Design review of a minibinder against ribosomal protein bS6

The target was the bacterial small ribosomal subunit protein bS6.

Target sequence: MELRHYETFYLLHPDLTDEERASISEQLQEIISKKNGKTVKIDPWPLQKLAYMVKKQTQGYYVVMEYGMPSESVSEITRKLQLNEGVMKFITIKLNDKFDPEAPAKARNESAPPAETVEEALDPDQSVEKREKE

Starting binder sequence: GPNPSEPVADIDVKHKDKSYNILVRENEDGSYTAIAVADDGDVVKAYAERDGDNLVVYLYVDKDVVVRTFPLQ

Computed backbone of the complex, before any changes:
């Protein structure tokens, strides 16, 4: 069974309790395990003020989940997140076609663009704004 | 780890007719995690890495990549 390397970012409703948030993460881990995948990391962020409202909320809990999973099974993660009313938004990103949980974190993200690749992706016609927030 | 409520970067980006916010945190192993959100509430792909004394942050919008560079001190 070939595992691919993914990250799923999801934003949870601010009214969820610690137990409710943990339950969502546990359910996702159960799906991953059932599909012969492996969870690398679940990184729950503390309550964040959102720069933009989501589902009429100005706050929420981000969670970053890194995992290996067969590509045909990723739809189960998507379905679970879509069906949970406490999940306000989410996105799944494929980091690499090959999953290697023993690799250093930077090596697992090598499918991410290097600076050189980014320069080739920028067209003169594209608007690029640079800004620092203080 | 360090203070998880304090991102190392909190970046506002405007691209065409949309605004985006990117939060970046440093992981225990020295790598970075970036989360981006658009002004319509969508979560958007972002990536951050160290380049020498700088943090380089990438925001992926459709076919475009927006790059921001920050000093790390």
């Amino acid at each position: 069974m070939e595992l691919r390397h993914y990250e799923t970012f999801y934003l949870l409703h601010p009214d969820l309790t610690d137990e409710e948030r943990a339950s969502i993460s546990e359910q996702l881990q159960e799906i991953i395990s059932k599909k012969n995948g492996k969870t690398v990391k679940i990184d729950p962020w503390p309550l964040q003020k959102l720069a933009y409202m989501v589902k009429k909320q100005t706050q929420g809990y981000y969670v970053v989940m890194e995992y290996g999973m067969p590509s045909e099974s990723v739809s189960e993660i998507t379905r679970k997140l879509q069906l949970n009313e406490g999940v306000m938004k989410f996105i799944t990103i494929k980091l690499n076609d090959k999953f290697d949980p023993e690799a250093p974190a930077k090596a697992r993200n090598e499918s991410a663009p290097p600076a050189e690749t980014v320069e080739e992706a920028l067209d003169p016609d594209q608007s690029v704004e640079k800004r620092e927030k203080e | 780890g360090p203070n998880p409520s304090e991102p190392v970067a909190d970046i506002d980006v405007k691209h065409k007719d949309k605004s985006y916010n990117i939060l970046v945190r440093e992981n225990e192993d020295g790598s970075y995690t970036a989360i981006a959100v658009a002004d319509d509430g969508d979560v958007v792909k972002a990536y951050a890495e160290r380049d020498g004394d700088n943090l380089v942050v990438y925001l992926y919008v459709d076919k475009d990549v927006v790059v921001r560079t920050f000093p790390l001190q």

Every structure and effect on binding described here was predicted by computer, and none was measured.

The first mutant changed the binder's glutamate 49 to phenylalanine and valine 66 to leucine. Glu49 had formed a salt bridge with target Lys106, and Val66 had grazed target Leu122. Predicted binding was about the same, so the starting design remained the template, the best design so far. In a shifted pose, Phe49 lay against target Ala112, perhaps offsetting the lost charge pair, while Leu66 stayed marginal.

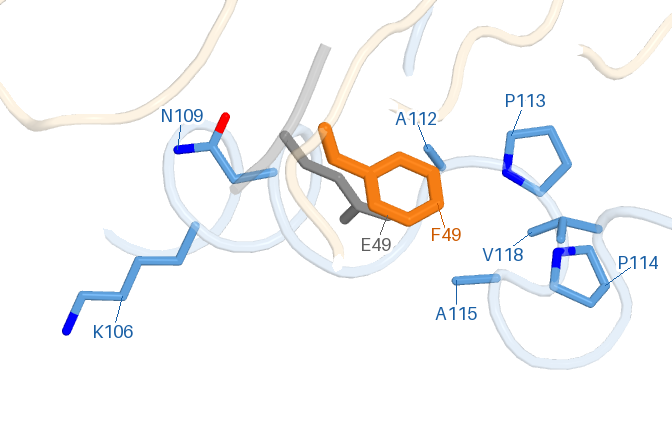
Glutamate 49 to phenylalanine near target Lys106 and Ala112, with the old side chain gray, the new one orange and target residues blue. Each close-up shows one of several predicted models, with close polar atoms joined by dashes; a bond that most other predictions lack is treated as absent in the text.

The next mutant changed tyrosine 47 to lysine and valine 66 to isoleucine. Tyr47 had rested on target Ala112, with Val66 at the edge of target Leu122. The result was a comparable predicted binder and was not kept. The pose moved, Lys47 only brushed target Arg108, Ile66 had no lasting contact, and binder Glu49 lost its salt bridge. The original contacts apparently contributed little in this template.

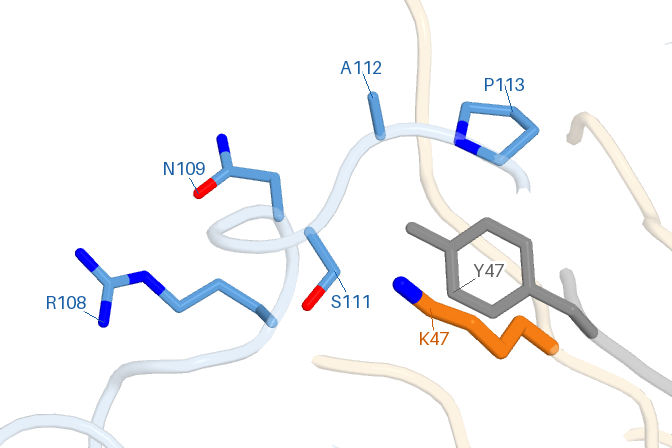
Tyrosine 47 to lysine, near target Arg108 and Ala112.

Arginine 25 to valine was paired with isoleucine 35 to valine. On the target, Arg25 had covered Trp45 and Pro46, and Ile35 had sat among Phe9, Trp45, Tyr62 and Val64. This mutant was a poorer predicted binder. It could not be placed reliably on the target. Valine at 25 may have been too short to cover the tryptophan, although the two mutations were not separated.

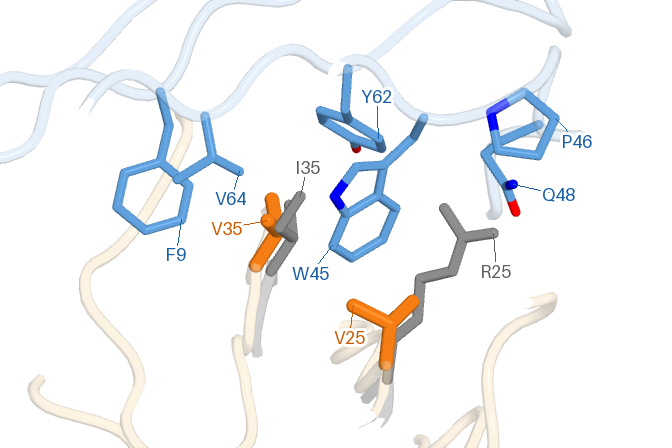
Isoleucine 35 to valine and arginine 25 to valine, with target Phe9, Trp45, Pro46, Tyr62 and Val64.

Two loop mutations followed, aspartate 39 to glutamate and lysine 45 to tyrosine. Asp39 had leaned on target Tyr52, and Lys45 on target Ile93. The pair gave a far better predicted binder, which became the template. Glu39 kept the same partner, while Tyr45 spread across target Phe9, Ile93 and Leu95 and hydrogen-bonded to target Asn109. The pose shifted, bringing binder Val65 onto target Ala115 and binder Asp64 near the like charge of target Glu116. An aromatic ring covering this hydrophobic patch was a plausible source of the gain, though neither mutation was tested alone.

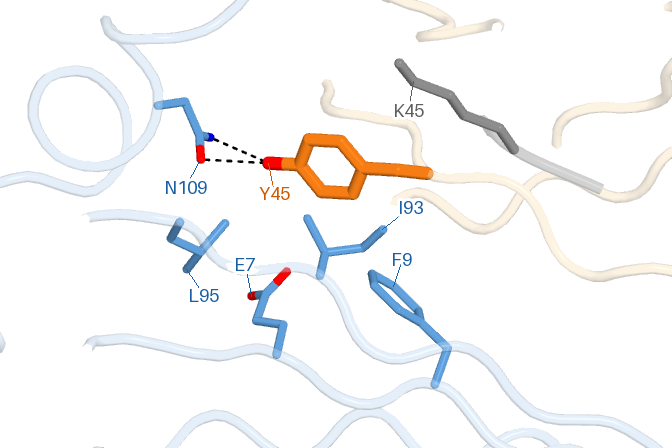
Lysine 45 to tyrosine, beside target Phe9, Ile93, Leu95 and Asn109.

Aspartate 42 to tryptophan came with tyrosine 60 to valine. Asp42 had made a salt bridge with target Lys89, and Tyr60 had lain against target Pro113. A far poorer predicted binder resulted, with no dependable pose. The lost charge pair, the bulk of tryptophan or the missing ring at 60 could each have been responsible.

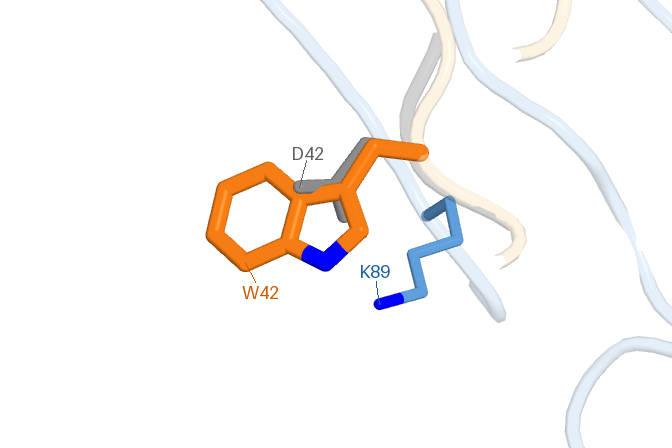
Aspartate 42 to tryptophan beside target Lys89, with the mutant laid onto the template's pose.

Another mutant changed glutamate 49 to asparagine and tyrosine 58 to glutamate. In this template Glu49 had only packed against target Lys106, and Tyr58 had lacked a steady partner. It was a far better predicted binder, and both mutations were carried forward. Asn49 left the interface, and Glu58 formed a salt bridge with target Lys106. Binder Tyr45 added packing and a hydrogen bond to the backbone at target Ala107, and binder Lys63 paired its backbone with that of target Ala115. Binder Val65 and Phe70 lost contacts with the target's tail. Position 58 may simply have been the better place from which to offer the lysine an acid.

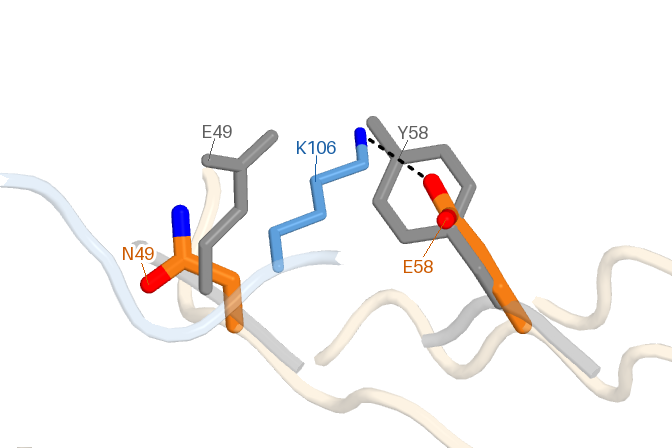
Glutamate 49 to asparagine and tyrosine 58 to glutamate, around target Lys106.

Asparagine 27 to alanine was tested alone. Asn27 had made only glancing contact with target Lys41 and Asp43. The mutant was a poorer predicted binder. Ala27 held no steady contact, and in the altered pose binder Ser31 gained a hydrogen bond to target Lys41, while binder Lys63 lost its backbone pairing and binder Val65 left target Pro114. The cost therefore seemed indirect, arising from how the binder sat.

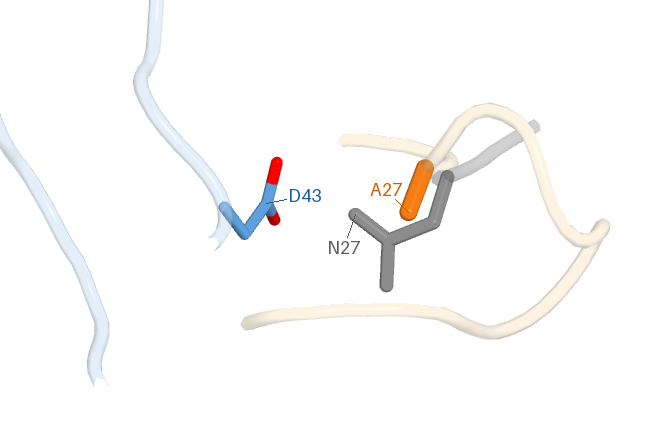
Asparagine 27 to alanine near target Asp43, with the old binder laid onto the new pose.

Aspartate 10 to serine was combined with alanine 38 to isoleucine. Asp10 had formed a salt bridge with target Arg131, and Ala38 had skimmed target Tyr52. This made a far poorer predicted binder, for which no trustworthy complex emerged. Removing the charge pair or crowding a small site with isoleucine might explain it.

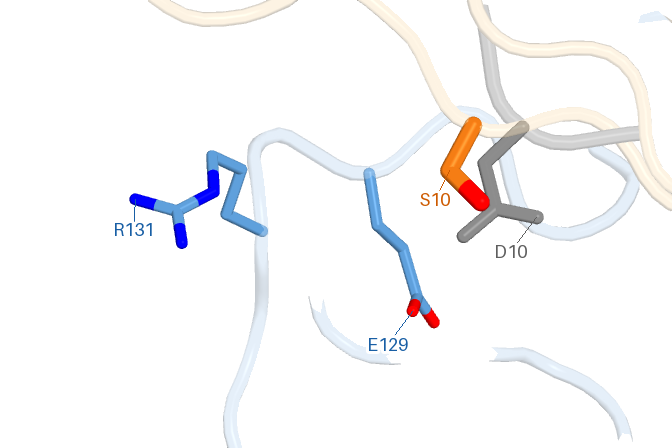
Aspartate 10 to serine, near target Glu129 and Arg131.

Leucine 23 to phenylalanine and arginine 25 to valine altered neighbors on the binder's second strand. Both had packed against target Trp45, and Leu23 had also reached target Gln48. Together the mutations produced a far poorer predicted binder. Its pose was uncertain, as with the earlier Val25 mutant, which suggested that the fit around the tryptophan was sensitive to side-chain shape. The phenylalanine's share remained unknown.

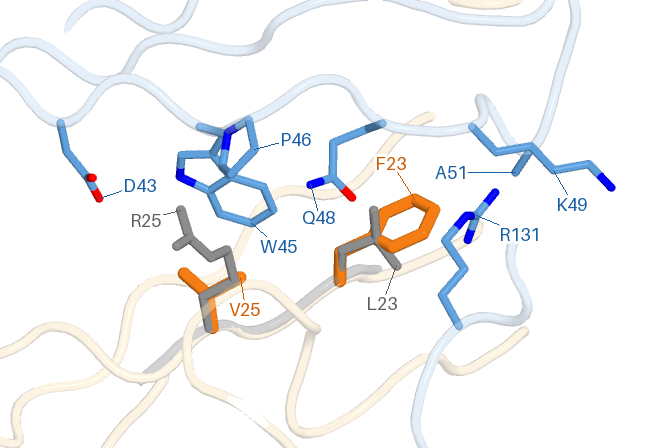
Leucine 23 to phenylalanine and arginine 25 to valine near target Trp45 and Gln48, with the mutant laid onto the template's pose.

Asparagine 3 to glutamate accompanied tyrosine 45 to isoleucine. Asn3 had no regular partner, whereas Tyr45 had covered target Phe9, Ile93, Leu95 and Ala107 and hydrogen-bonded to the alanine's backbone. The mutant proved a far poorer predicted binder. Glu3 stayed unengaged, and Ile45 retained only target Ile93. The binder shifted and picked up contacts with target Trp45, Tyr52 and Glu116, but lost the Glu58 salt bridge and contacts with target Ala105 and Ala115. Hydrophobic character alone seemed unable to replace tyrosine's reach and hydroxyl.

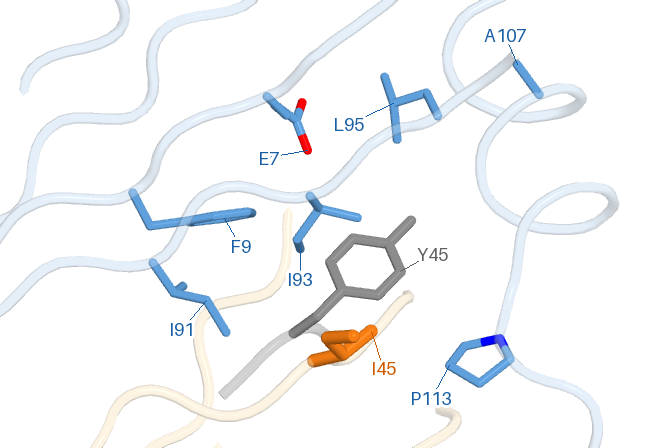
Tyrosine 45 to isoleucine, among target Phe9, Ile93, Leu95 and Ala107.

Next came leucine 23 to glutamate with tyrosine 45 to asparagine. Leu23 had rested on target Trp45 and Gln48, and Tyr45 on the patch around target Phe9 and Ile93. This was a far poorer predicted binder, and its placement could not be trusted. Polar side chains at two largely hydrophobic contacts probably gave up too much packing.

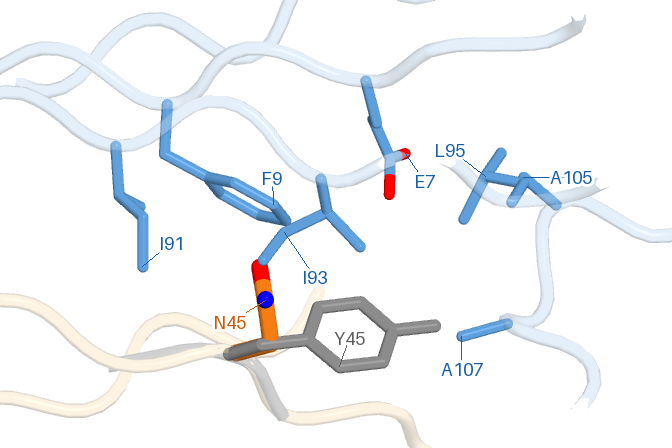
Tyrosine 45 to asparagine near target Phe9, Ile93, Leu95 and Ala107, with the mutant laid onto the template's pose.

Glycine 1 to tyrosine was tried with alanine 34 to glycine. Gly1 had lightly touched target Gln59, as Ala34 had target Phe9. The outcome was a poorer predicted binder. The pose moved, Tyr1 found no stable partner and Gly34 still grazed the phenylalanine, so the contacts did not explain the loss. Glycine may have loosened the binder's third strand.

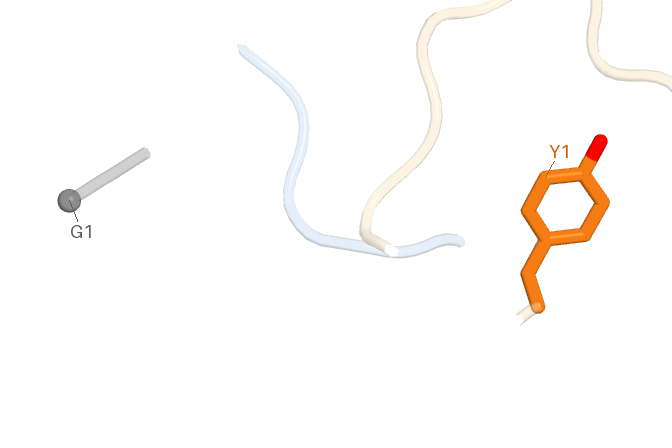
Glycine 1 to tyrosine, with the old binder laid onto the new pose and no target residue near enough to draw.

Valine 43 to leucine was a single mutation in the binder's fourth strand, where Val43 had packed against target Lys89 and Ile91. It yielded a better predicted binder and became the template. Leu43 kept those partners and also reached target Phe9, Tyr62 and Phe90. The longer side chain likely filled hydrophobic space that valine had left open.

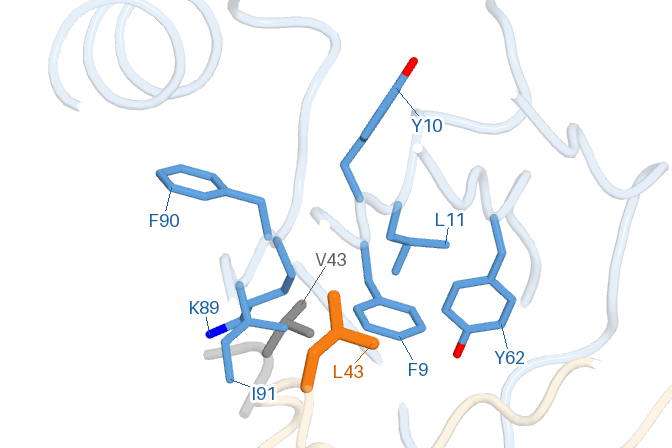
Valine 43 to leucine, among target Phe9, Tyr62, Lys89, Phe90 and Ile91.

Proline 4 to serine was joined by tyrosine 45 to valine. Pro4 had just reached target Pro46, while Tyr45 had still spanned target Phe9, Ile93, Leu95 and Ala107. The mutant was a poorer predicted binder than the template. Ser4 remained peripheral, and Val45 held only target Ile93, without the hydrogen bond. As the pose shifted, binder Tyr60 met target Ala115 and binder Leu43 left target Tyr62. Again a branched aliphatic residue seemed to cover too little of the patch.

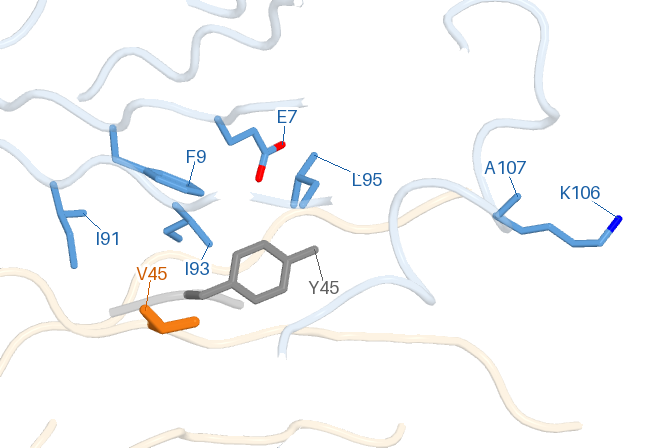
Tyrosine 45 to valine, with target Phe9, Ile93, Leu95 and Ala107.

Arginine 25 to glutamine was paired with isoleucine 35 to valine. Both original residues had touched target Trp45, and Ile35 also target Phe9, Tyr62 and Val64. Predicted binding hardly changed, and the template stood. Gln25 stayed on the tryptophan, and Val35 gave up only Val64, although the shifted binder also lost contacts from its Val37, Leu43 and Tyr45. This hinted that position 25 needed reach more than charge, and that Val25 had been the liability in the earlier pairing with Val35, albeit on a different template.

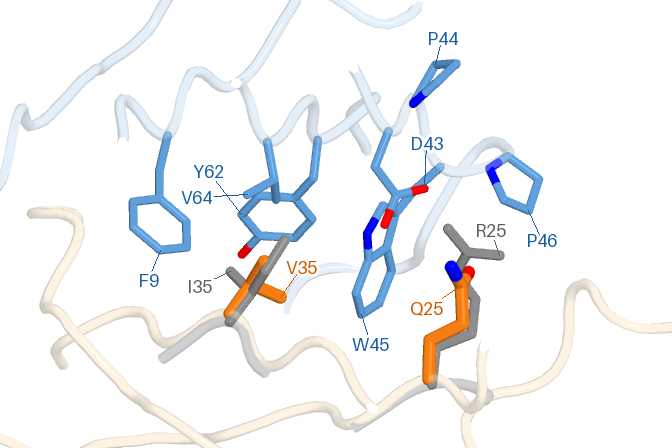
Isoleucine 35 to valine and arginine 25 to glutamine, with target Phe9, Trp45, Tyr62 and Val64.

Threonine 33 to aspartate was also combined with isoleucine 35 to valine. Thr33 had shared target Trp45 and Val64 with Ile35. This mutant was about as good a predicted binder as the template and was not adopted. Asp33 kept that packing and formed a salt bridge with target Lys41, but lay near target Glu7 and Asp43, so attraction and repulsion may have canceled. Val35 again lost Val64, and the pose shifted with the same losses elsewhere, while binder Asn21 gained target Tyr52.

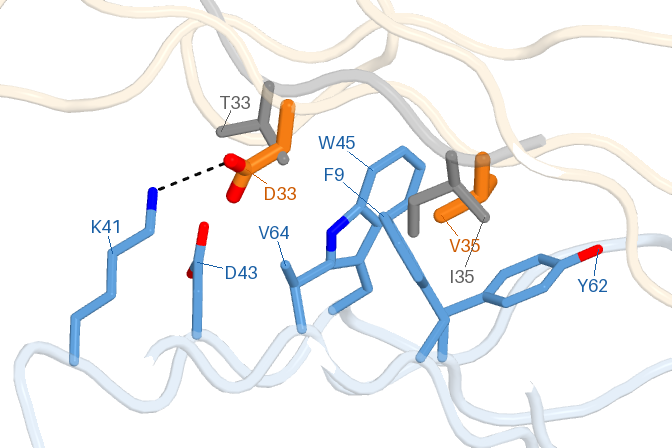
Threonine 33 to aspartate and isoleucine 35 to valine, near target Lys41, Asp43, Trp45 and Val64.

Serine 31 to aspartate came with valine 66 to alanine. Ser31 had brushed target Lys41, and Val66 had no consistent contact. The mutant was neither a better nor a poorer predicted binder, leaving the template in place. In a shifted pose, Asp31 had no steady partner and Ala66 scarcely met target Val118, consistent with both positions lying outside the core interface.

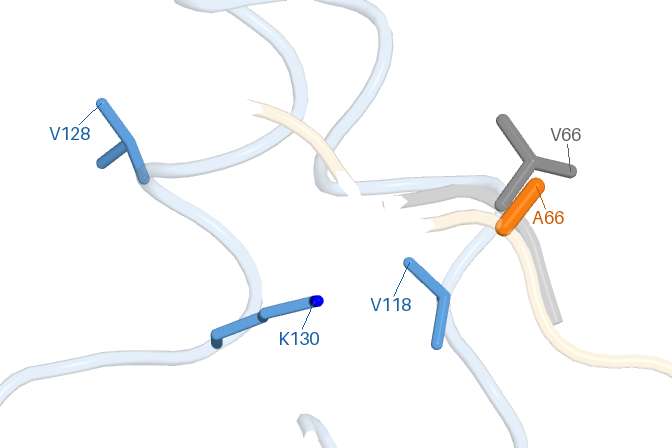
Valine 66 to alanine, near target Val118, Val128 and Lys130.

The best design overall was the Leu43 mutant, a far better predicted binder than the start, with a confidently modeled interface. It carried aspartate 39 to glutamate, valine 43 to leucine, lysine 45 to tyrosine, glutamate 49 to asparagine and tyrosine 58 to glutamate.

Final binder sequence: GPNPSEPVADIDVKHKDKSYNILVRENEDGSYTAIAVAEDGDLVYAYANRDGDNLVVELYVDKDVVVRTFPLQ

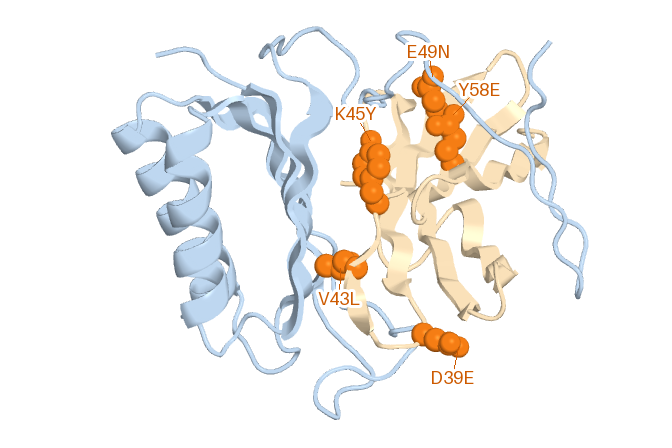
The whole final complex, with the target pale blue, the binder pale orange and side chains that differ from the start as orange spheres.

The predictions favored a binder that covered the hydrophobic face of the target's sheet. Leucine suited binder position 43, reaching target Phe9, Tyr62 and Ile91, and was the only gain traced to a single mutation. Tyrosine suited binder position 45, covering target Phe9, Ile93 and Leu95 while hydrogen-bonding to the target's backbone. Binder Leu23, Arg25, Thr33 and Ile35 surrounded target Trp45, where glutamine at 25, aspartate at 33 and valine at 35 were tolerated. Around this core, binder Val37 and Glu39 rested on target Tyr52, and the favored designs placed acids at 42 and 58 opposite target Lys89 and Lys106.

The predictions disfavored mutants with smaller side chains in place of binder Tyr45, valine at 25, phenylalanine or glutamate at 23, or glycine at 34, as well as those that removed the acid at 10 or 42. Each of these came with a second mutation, so the blame was provisional. Alanine at 27 weakened predicted binding by itself, despite the position's light contacts, while mutants that varied position 66 made little difference.